# Fitting a minibinder to PqqD

This site on PqqD, a peptide chaperone of pyrroloquinoline quinone biosynthesis from Burkholderiaceae, mixes aromatic and aliphatic side chains with charges and polar backbone. A binder has to cover the greasy parts without depriving the polar groups of hydrogen-bond partners.

The target sequence: MTPPLLDSIPSDLPRSRPLLRSTFHVQWDGTQGAFLLRSPTETIKLNPSAGEILSRCDGTRELDEIIDELEDLFSTSAVAADVYRFIDHARQRGWLD

The starting binder, 63 residues long: DEELFEKVKKNISDETIEKILSDELFKNYYEYYKSKGYDDKEAAAKAFLLFIESFKKGIFLIQ

This is the structural model for those sequences.
Amino acid sequence: MTPPLLDSIPSDLPRSRPLLRSTFHVQWDGTQGAFLLRSPTETIKLNPSAGEILSRCDGTRELDEIIDELEDLFSTSAVAADVYRFIDHARQRGWLD
Amino acid sequence: DEELFEKVKKNISDETIEKILSDELFKNYYEYYKSKGYDDKEAAAKAFLLFIESFKKGIFLIQ
Repeated sequence: MTPPLLDSIPSDLPRSRPLLRSTFHVQWDGTQGAFLLRSPTETIKLNPSAGEILSRCDGTRELDEIIDELEDLFSTSAVAADVYRFIDHARQRGWLD
Repeated sequence: DEELFEKVKKNISDETIEKILSDELFKNYYEYYKSKGYDDKEAAAKAFLLFIESFKKGIFLIQ
């Protein structure tokens, strides 16, 4: 089932410049073979796509630019909806400014 | 999927490998698979599939 929220993307979301809050950082864990999102109170194992998105959330890139970069890097054209949904989730979790 | 892995391994170009290895995050997964005993092309194919599958499984599956 597709997530129900993408038929009405806010018009300002594609041009937003997401910024990972300074209390969080993305860190590689060679034992698990995965990146972790870490803060003083949380450690969350990231799947690879979440890591690629969050590492680009540095306040200098529009969300559509992040999507274009990822689609180019992995030679795919079908990730925009997933990226928007992830960013909305990340904001609800308090990971982004 | 072993069949998909073999297809990617067989068909992934050196140029594609070079492009995706320029990405710092991807490189960590590649080196992880190399440390597990995969050769260069196997490690690149494994890491590439892991990324593609993570997009298809939905990015909101963080745990």

At the outset, binder helix 3 lies against target W28 and F35, helix 4 crosses target P48 and F74, and the tail reaches target F86. Each variant is compared with the reference, the best design up to that point, and its substitutions are carried forward only if it improves on it. All structures and binding effects here come from computation, not measurement.

## The helical face and the tail

If Y29M/F51V is introduced into the binder, binding is predicted to weaken greatly. Binder Y29 rests on target W28, A34, F35 and P48, whereas methionine reaches only the two aromatics. Valine at 51 keeps target F74 but gives up P48 and E52. Both substitutions thus withdraw from the same proline, a plausible cause of the loss, though their shares cannot be separated.

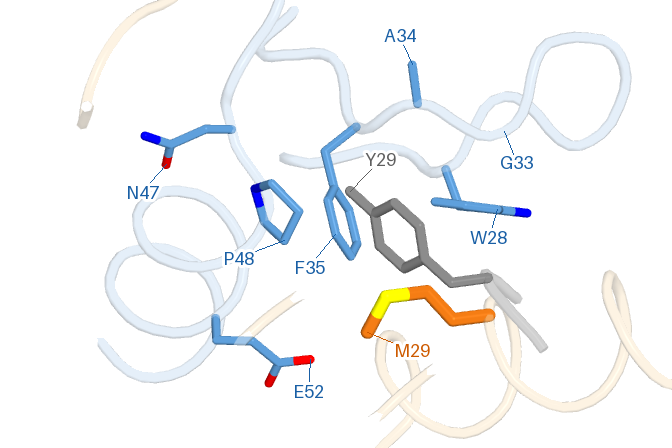
Y29M beside target W28, F35 and P48, with the old side chain gray, the new one orange and target residues blue. The close-ups each come from a single predicted structure, whose polar contacts are dashed; the text follows the consensus of the predictions, so the two can differ.

For the F60K/L61I variant, the modelled interface binds about as before. Binder position 60 has no lasting contact with either side chain, and isoleucine at 61 loses only a glancing touch on target N47. In this setting, that stretch of tail seems too loosely engaged to matter.

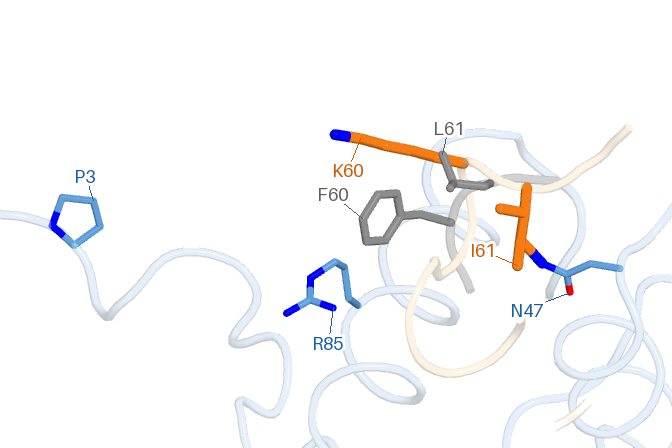
F60K and L61I, shown with target P3, N47 and R85.

For Y32W/F55T, the model expects binding to hold. Tryptophan covers the same target residues as tyrosine (W28, G30, Q32 and G33) and adds a hydrogen bond to the G30 backbone. Threonine at 55 leaves target S49 and V79 for F74. A gain may offset a loss, or both may be small.

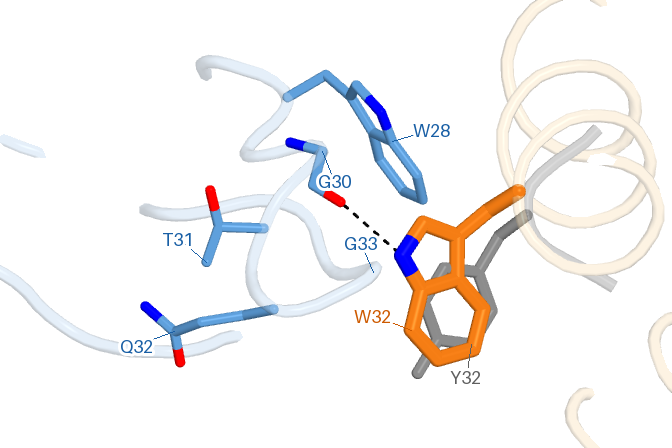
Y32W against target W28 and the turn from G30 to G33.

Carrying K19E/F51V, the binder is predicted to bind like the reference. Glutamate loses the lysine's hydrogen bond to the target D72 backbone and only grazes L73. Valine this time retains target P48 as well as F74, and binder I52 also settles on F74. Since F51V is tolerated here, Y29M becomes the likelier culprit in the first variant.

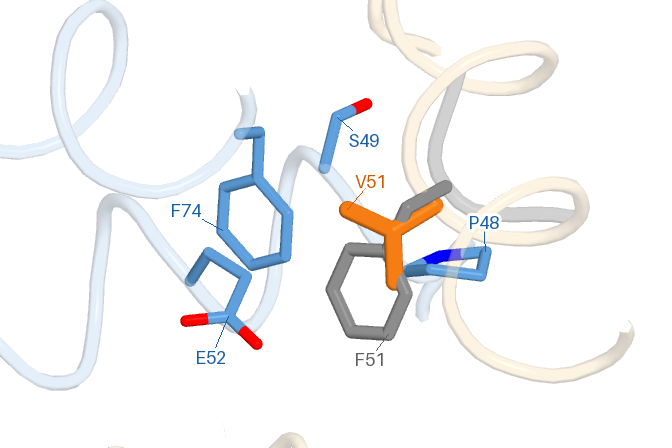
F51V among target P48, S49, E52 and F74.

If Y29E/L50I is introduced, predicted binding weakens sharply, and the binder can no longer be placed reliably. In the reference, both positions touch target P48, and Y29 also lies on target W28, A34 and F35. A carboxylate would probably be costly to bury there, although the branched isoleucine may contribute.

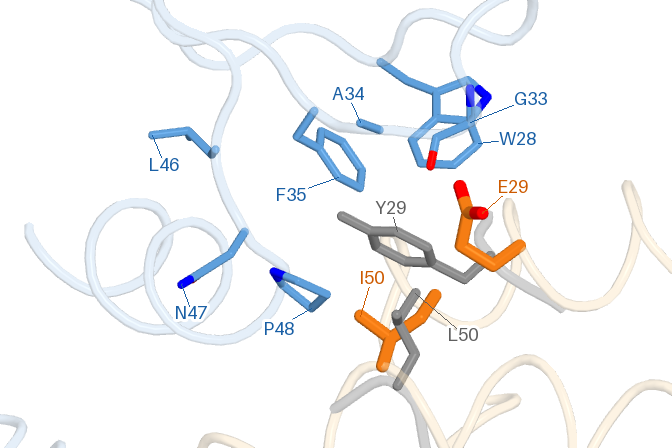
Y29E and L50I superimposed on the reference pose, near target W28, F35 and P48.

For the N28K/F60Y variant, computed binding is essentially unchanged. Lysine lies on target W28 and F35 as asparagine does, presumably using its methylene chain. Binder Y60 gains a backbone hydrogen bond to target N47, with no evident net benefit.

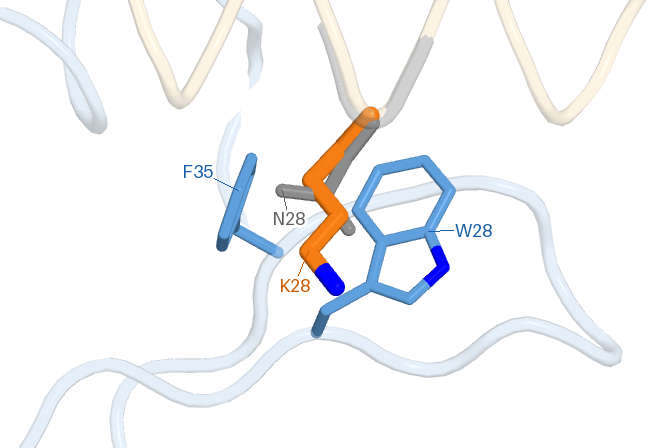
N28K against target W28 and F35.

## Around target E52 and the D72 to S75 segment

For K19R/F51Y, the model expects binding to rise, and this variant becomes the reference. Arginine keeps the hydrogen bond to the target D72 backbone and adds others to the L73 backbone and S75, as suits a group with several donors. Tyrosine preserves the ring's packing against target P48, E52 and F74 while hydrogen bonding to E52. Either substitution could account for the gain.

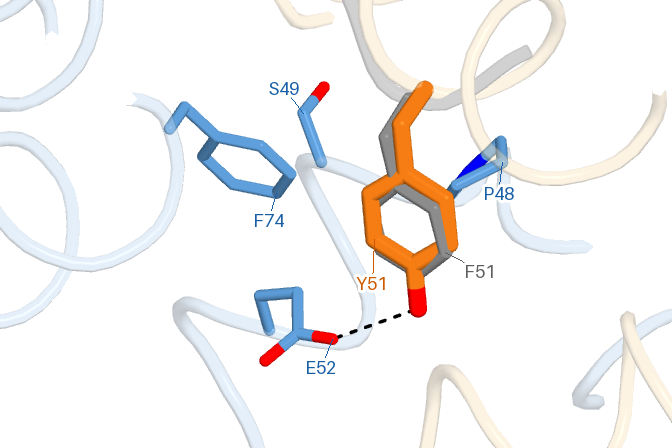
F51Y beside target P48, E52 and F74.

Carrying F55L/I62N, the binder is expected to bind worse than the reference. Binder F55 spans target S49, F74 and V79, while leucine reaches only F74. Asparagine at 62 loses a faint contact with target I44. The reduced coverage at 55 looks the likelier cause, and new packing elsewhere in the tail does not make up the deficit.

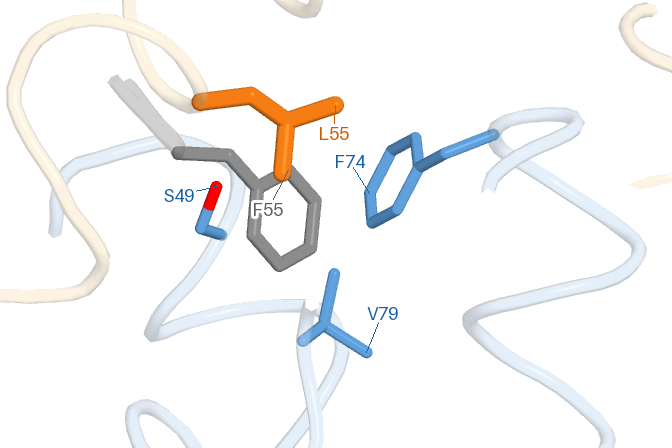
F55L with target S49, F74 and V79.

If R19K/L61E is introduced, predicted binding stays about the same. Lysine gives up the hydrogen bonds to target L73 and S75, and glutamate trades packing on target W95 for a backbone hydrogen bond to N47. This points to Y51 as the main source of the earlier gain, though new contacts, including binder Q63 on target K45, could mask a loss.

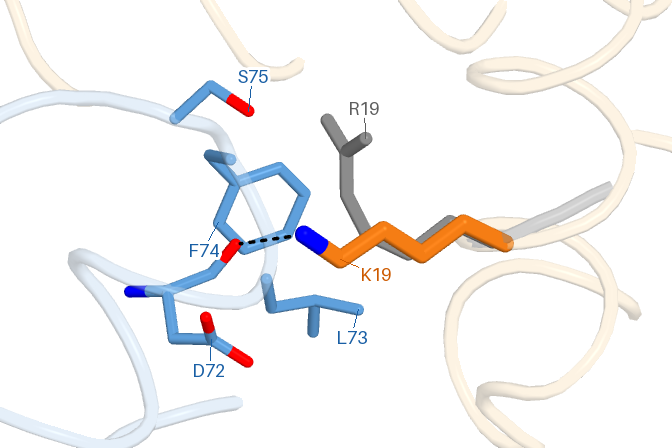
R19K alongside target D72, L73, F74 and S75.

## The target's aromatic patches and their polar rims

For the N28L/I59H variant, the modelled interface binds far worse. Leucine at 28 keeps its contacts with target W28 and F35. Histidine at 59 loses the isoleucine's contact with target D82 and instead bonds through its backbone to N47. A polar ring may suit this largely hydrophobic corner poorly, but the contacts hardly explain so large a drop.

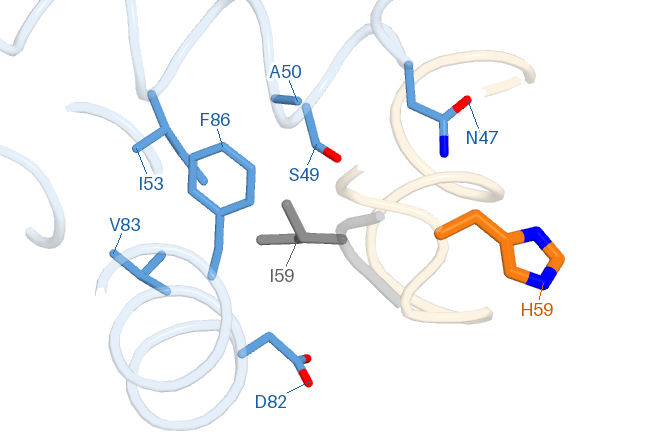
I59H near target N47, D82 and F86.

For L25Q/F55H, the model expects binding to fall steeply and finds no dependable arrangement of the complex. In the reference, L25 sits among target F35, G51, E52 and S55, and F55 covers target S49, F74 and V79. Making two hydrophobic contacts polar at once probably removes too much of the drive to associate.

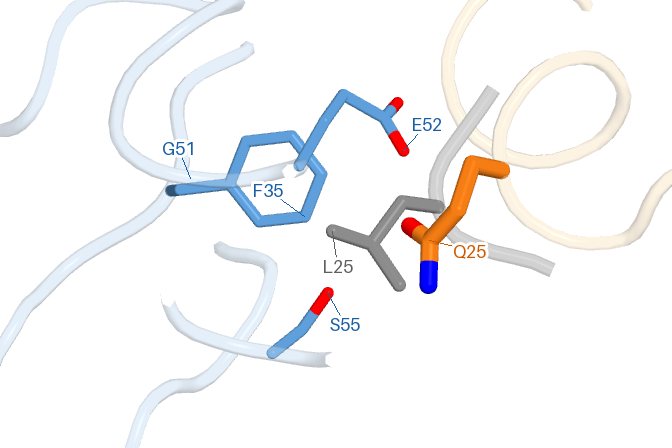
L25Q with target F35, G51, E52 and S55.

Carrying Y29F/L61T, the binder is predicted to bind far worse than the reference, and its position on the target becomes uncertain. Phenylalanine removes only the hydroxyl of Y29, while threonine shortens a side chain that rests on target W95. Position 61 has tolerated other substitutions, so suspicion falls on the hydroxyl, yet no hydrogen bond from it to the target is seen that would explain this.

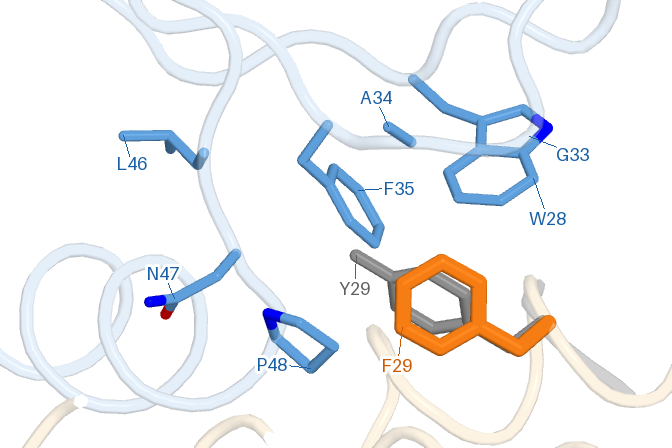
Y29F overlaid on the reference pose, beside target W28, A34, F35 and P48.

If N28D/Y51F is introduced, binding is expected to weaken. Aspartate still touches target W28 and F35, and phenylalanine still covers target P48, E52 and F74, but the hydrogen bond to E52 is gone. That fits a useful role for the Y51 hydroxyl, although the new charge at 28 may also cost something.

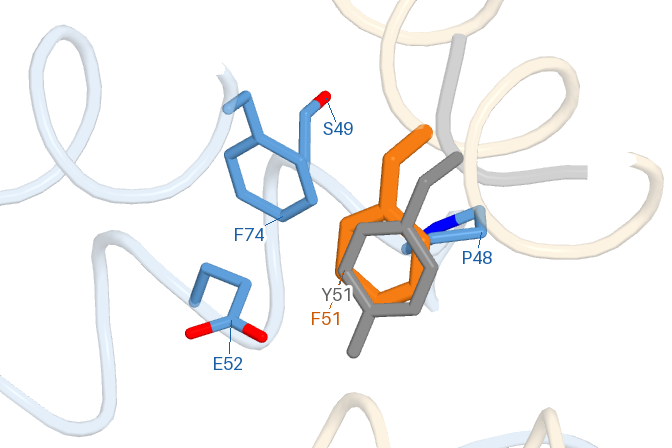
Y51F next to target P48, E52 and F74.

For the D23N/L61H variant, computed binding is much worse, with no trustworthy pose. Binder D23 forms a salt bridge with target R56 while sitting close to target E52. Asparagine would relieve the like-charge repulsion but forfeit the bridge, which may matter more. Histidine could also disturb the contact that L61 makes with target W95.

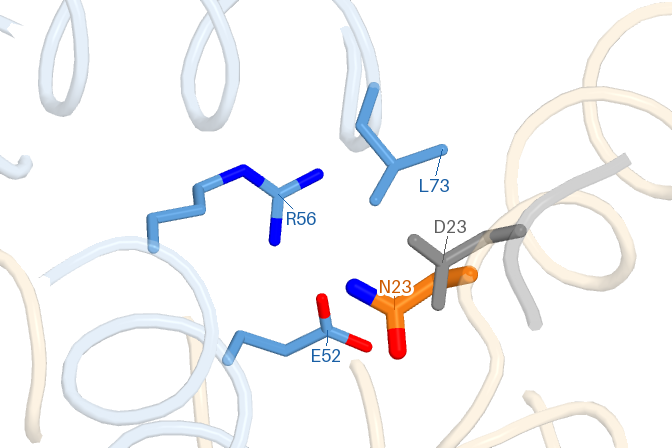
D23N placed on the reference pose, with target E52, R56 and L73.

## The tail, target N47 and the neighbouring helices

For D1S/I59P, the model expects binding to rise, and both substitutions enter the reference. Position 1 makes no lasting contact before or after. Where I59 touches only target D82, proline nestles among target S49, A50, I53, D82 and F86, and binder S54 and G58 gain hydrogen bonds to target N47. The ring probably restricts the tail to a shape that fits this surface.

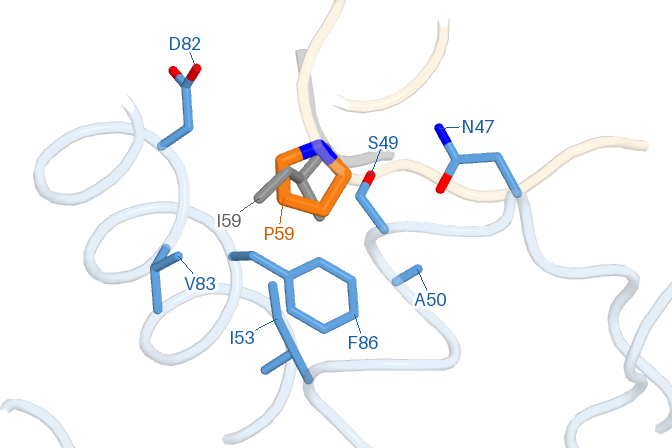
I59P among target S49, A50, I53, D82 and F86.

Carrying F26N/L50M, the binder is predicted to bind far worse than the reference. The contacts say little: position 26 still only brushes target E52, position 50 still meets target P48, and binder L25 loses target G51. Perhaps the original side chains support the binder's own helical packing.

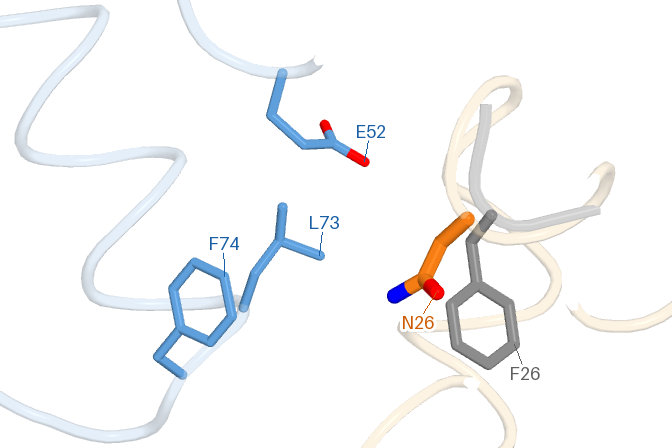
F26N near target E52, L73 and F74.

If F60K/L61I is introduced now, predicted binding improves greatly, and the variant becomes the reference. K60 adds a main-chain to main-chain hydrogen bond with target N47, while I61 keeps the leucine's contacts with target I44 and W95. Binder F26 gains target F74, and binder F55 exchanges target V79 for L70 and T76. The same pair is neutral in the starting design, so an intervening substitution, most plausibly I59P, seems to position the tail to benefit.

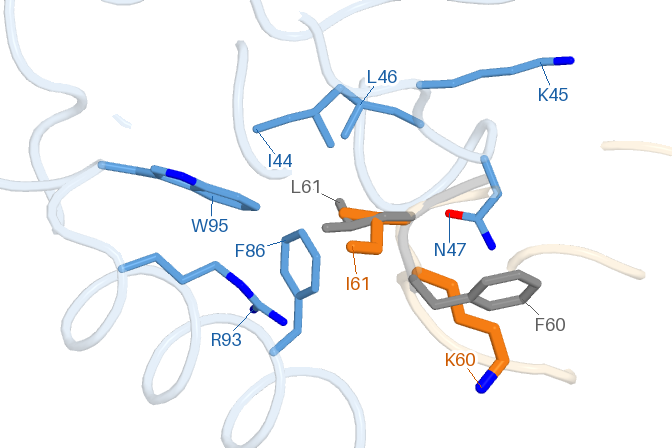
F60K and L61I with target I44, K45, N47 and W95.

For the L25S/A47V variant, the modelled interface binds far worse. Serine keeps target F35 but loses G51, E52 and S55, and binder R19 and I20 lose contacts too. Binder position 47 has no lasting target contact either way. An underfilled hollow at 25 is the simplest reading, though valine could also strain helix 4.

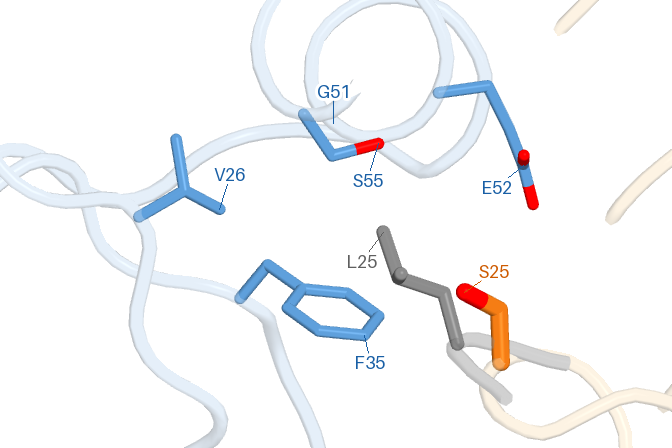
L25S with target F35, G51, E52 and S55.

For T16K/S54G, the model expects binding to fall. Lysine brings position 16 into the interface, bonding to the target L73 backbone and S75, but binder R19 gives up those same bonds and turns to target D72. Glycine keeps one backbone hydrogen bond to target S49 and loses the serine's side-chain bonds to N47 and S49, along with its packing on P48. Losing that network probably outweighs the exchange of partners.

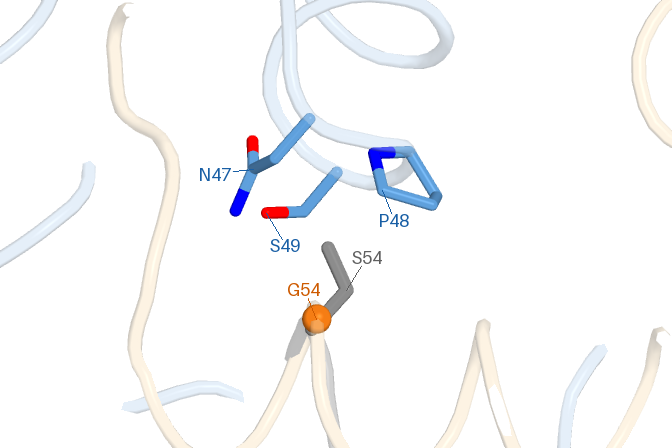
S54G beside target N47, P48 and S49.

## The whole interface

The best design overall carries D1S/K19R/F51Y/I59P/F60K/L61I. It is predicted to bind far better than the starting design, with a confidently modelled interface.

Its sequence: SEELFEKVKKNISDETIERILSDELFKNYYEYYKSKGYDDKEAAAKAFLLYIESFKKGPKIIQ

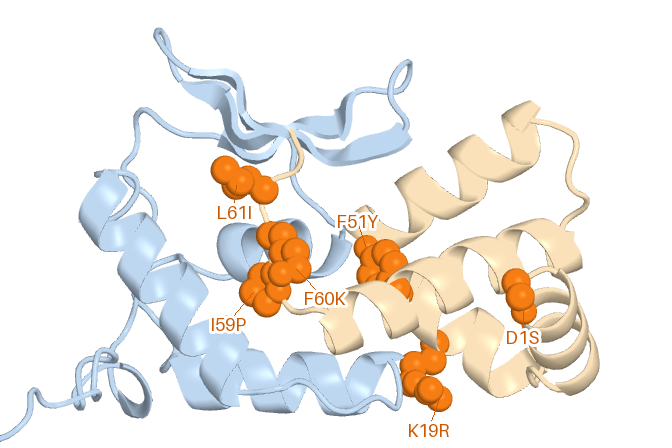
The final complex, with the target pale blue, the binder pale orange and side chains that differ from the start as orange spheres.

The predictions favor a well-filled hydrophobic face with a few precisely placed polar groups, though paired substitutions make each assignment an inference. On helix 3, that means leucine at 25 and tyrosine at 29 against the patch around target F35. On helix 4, it means tyrosine at 51 to bond with target E52, serine at 54 for target N47 and S49, and preferably phenylalanine at 55. An acid at binder 23 meets target R56, while binder positions 19, 28 and 32 appear more forgiving.

In the tail, the predictions favor proline at 59 followed by lysine and isoleucine, with the backbone paired to target N47 and K45 and position 61 resting on target I44 and W95. They argue against small or polar residues at binder 25, replacing Y29, neutralizing D23, removing the S54 side chain, histidine at 59, and disturbing F26 and L50 together.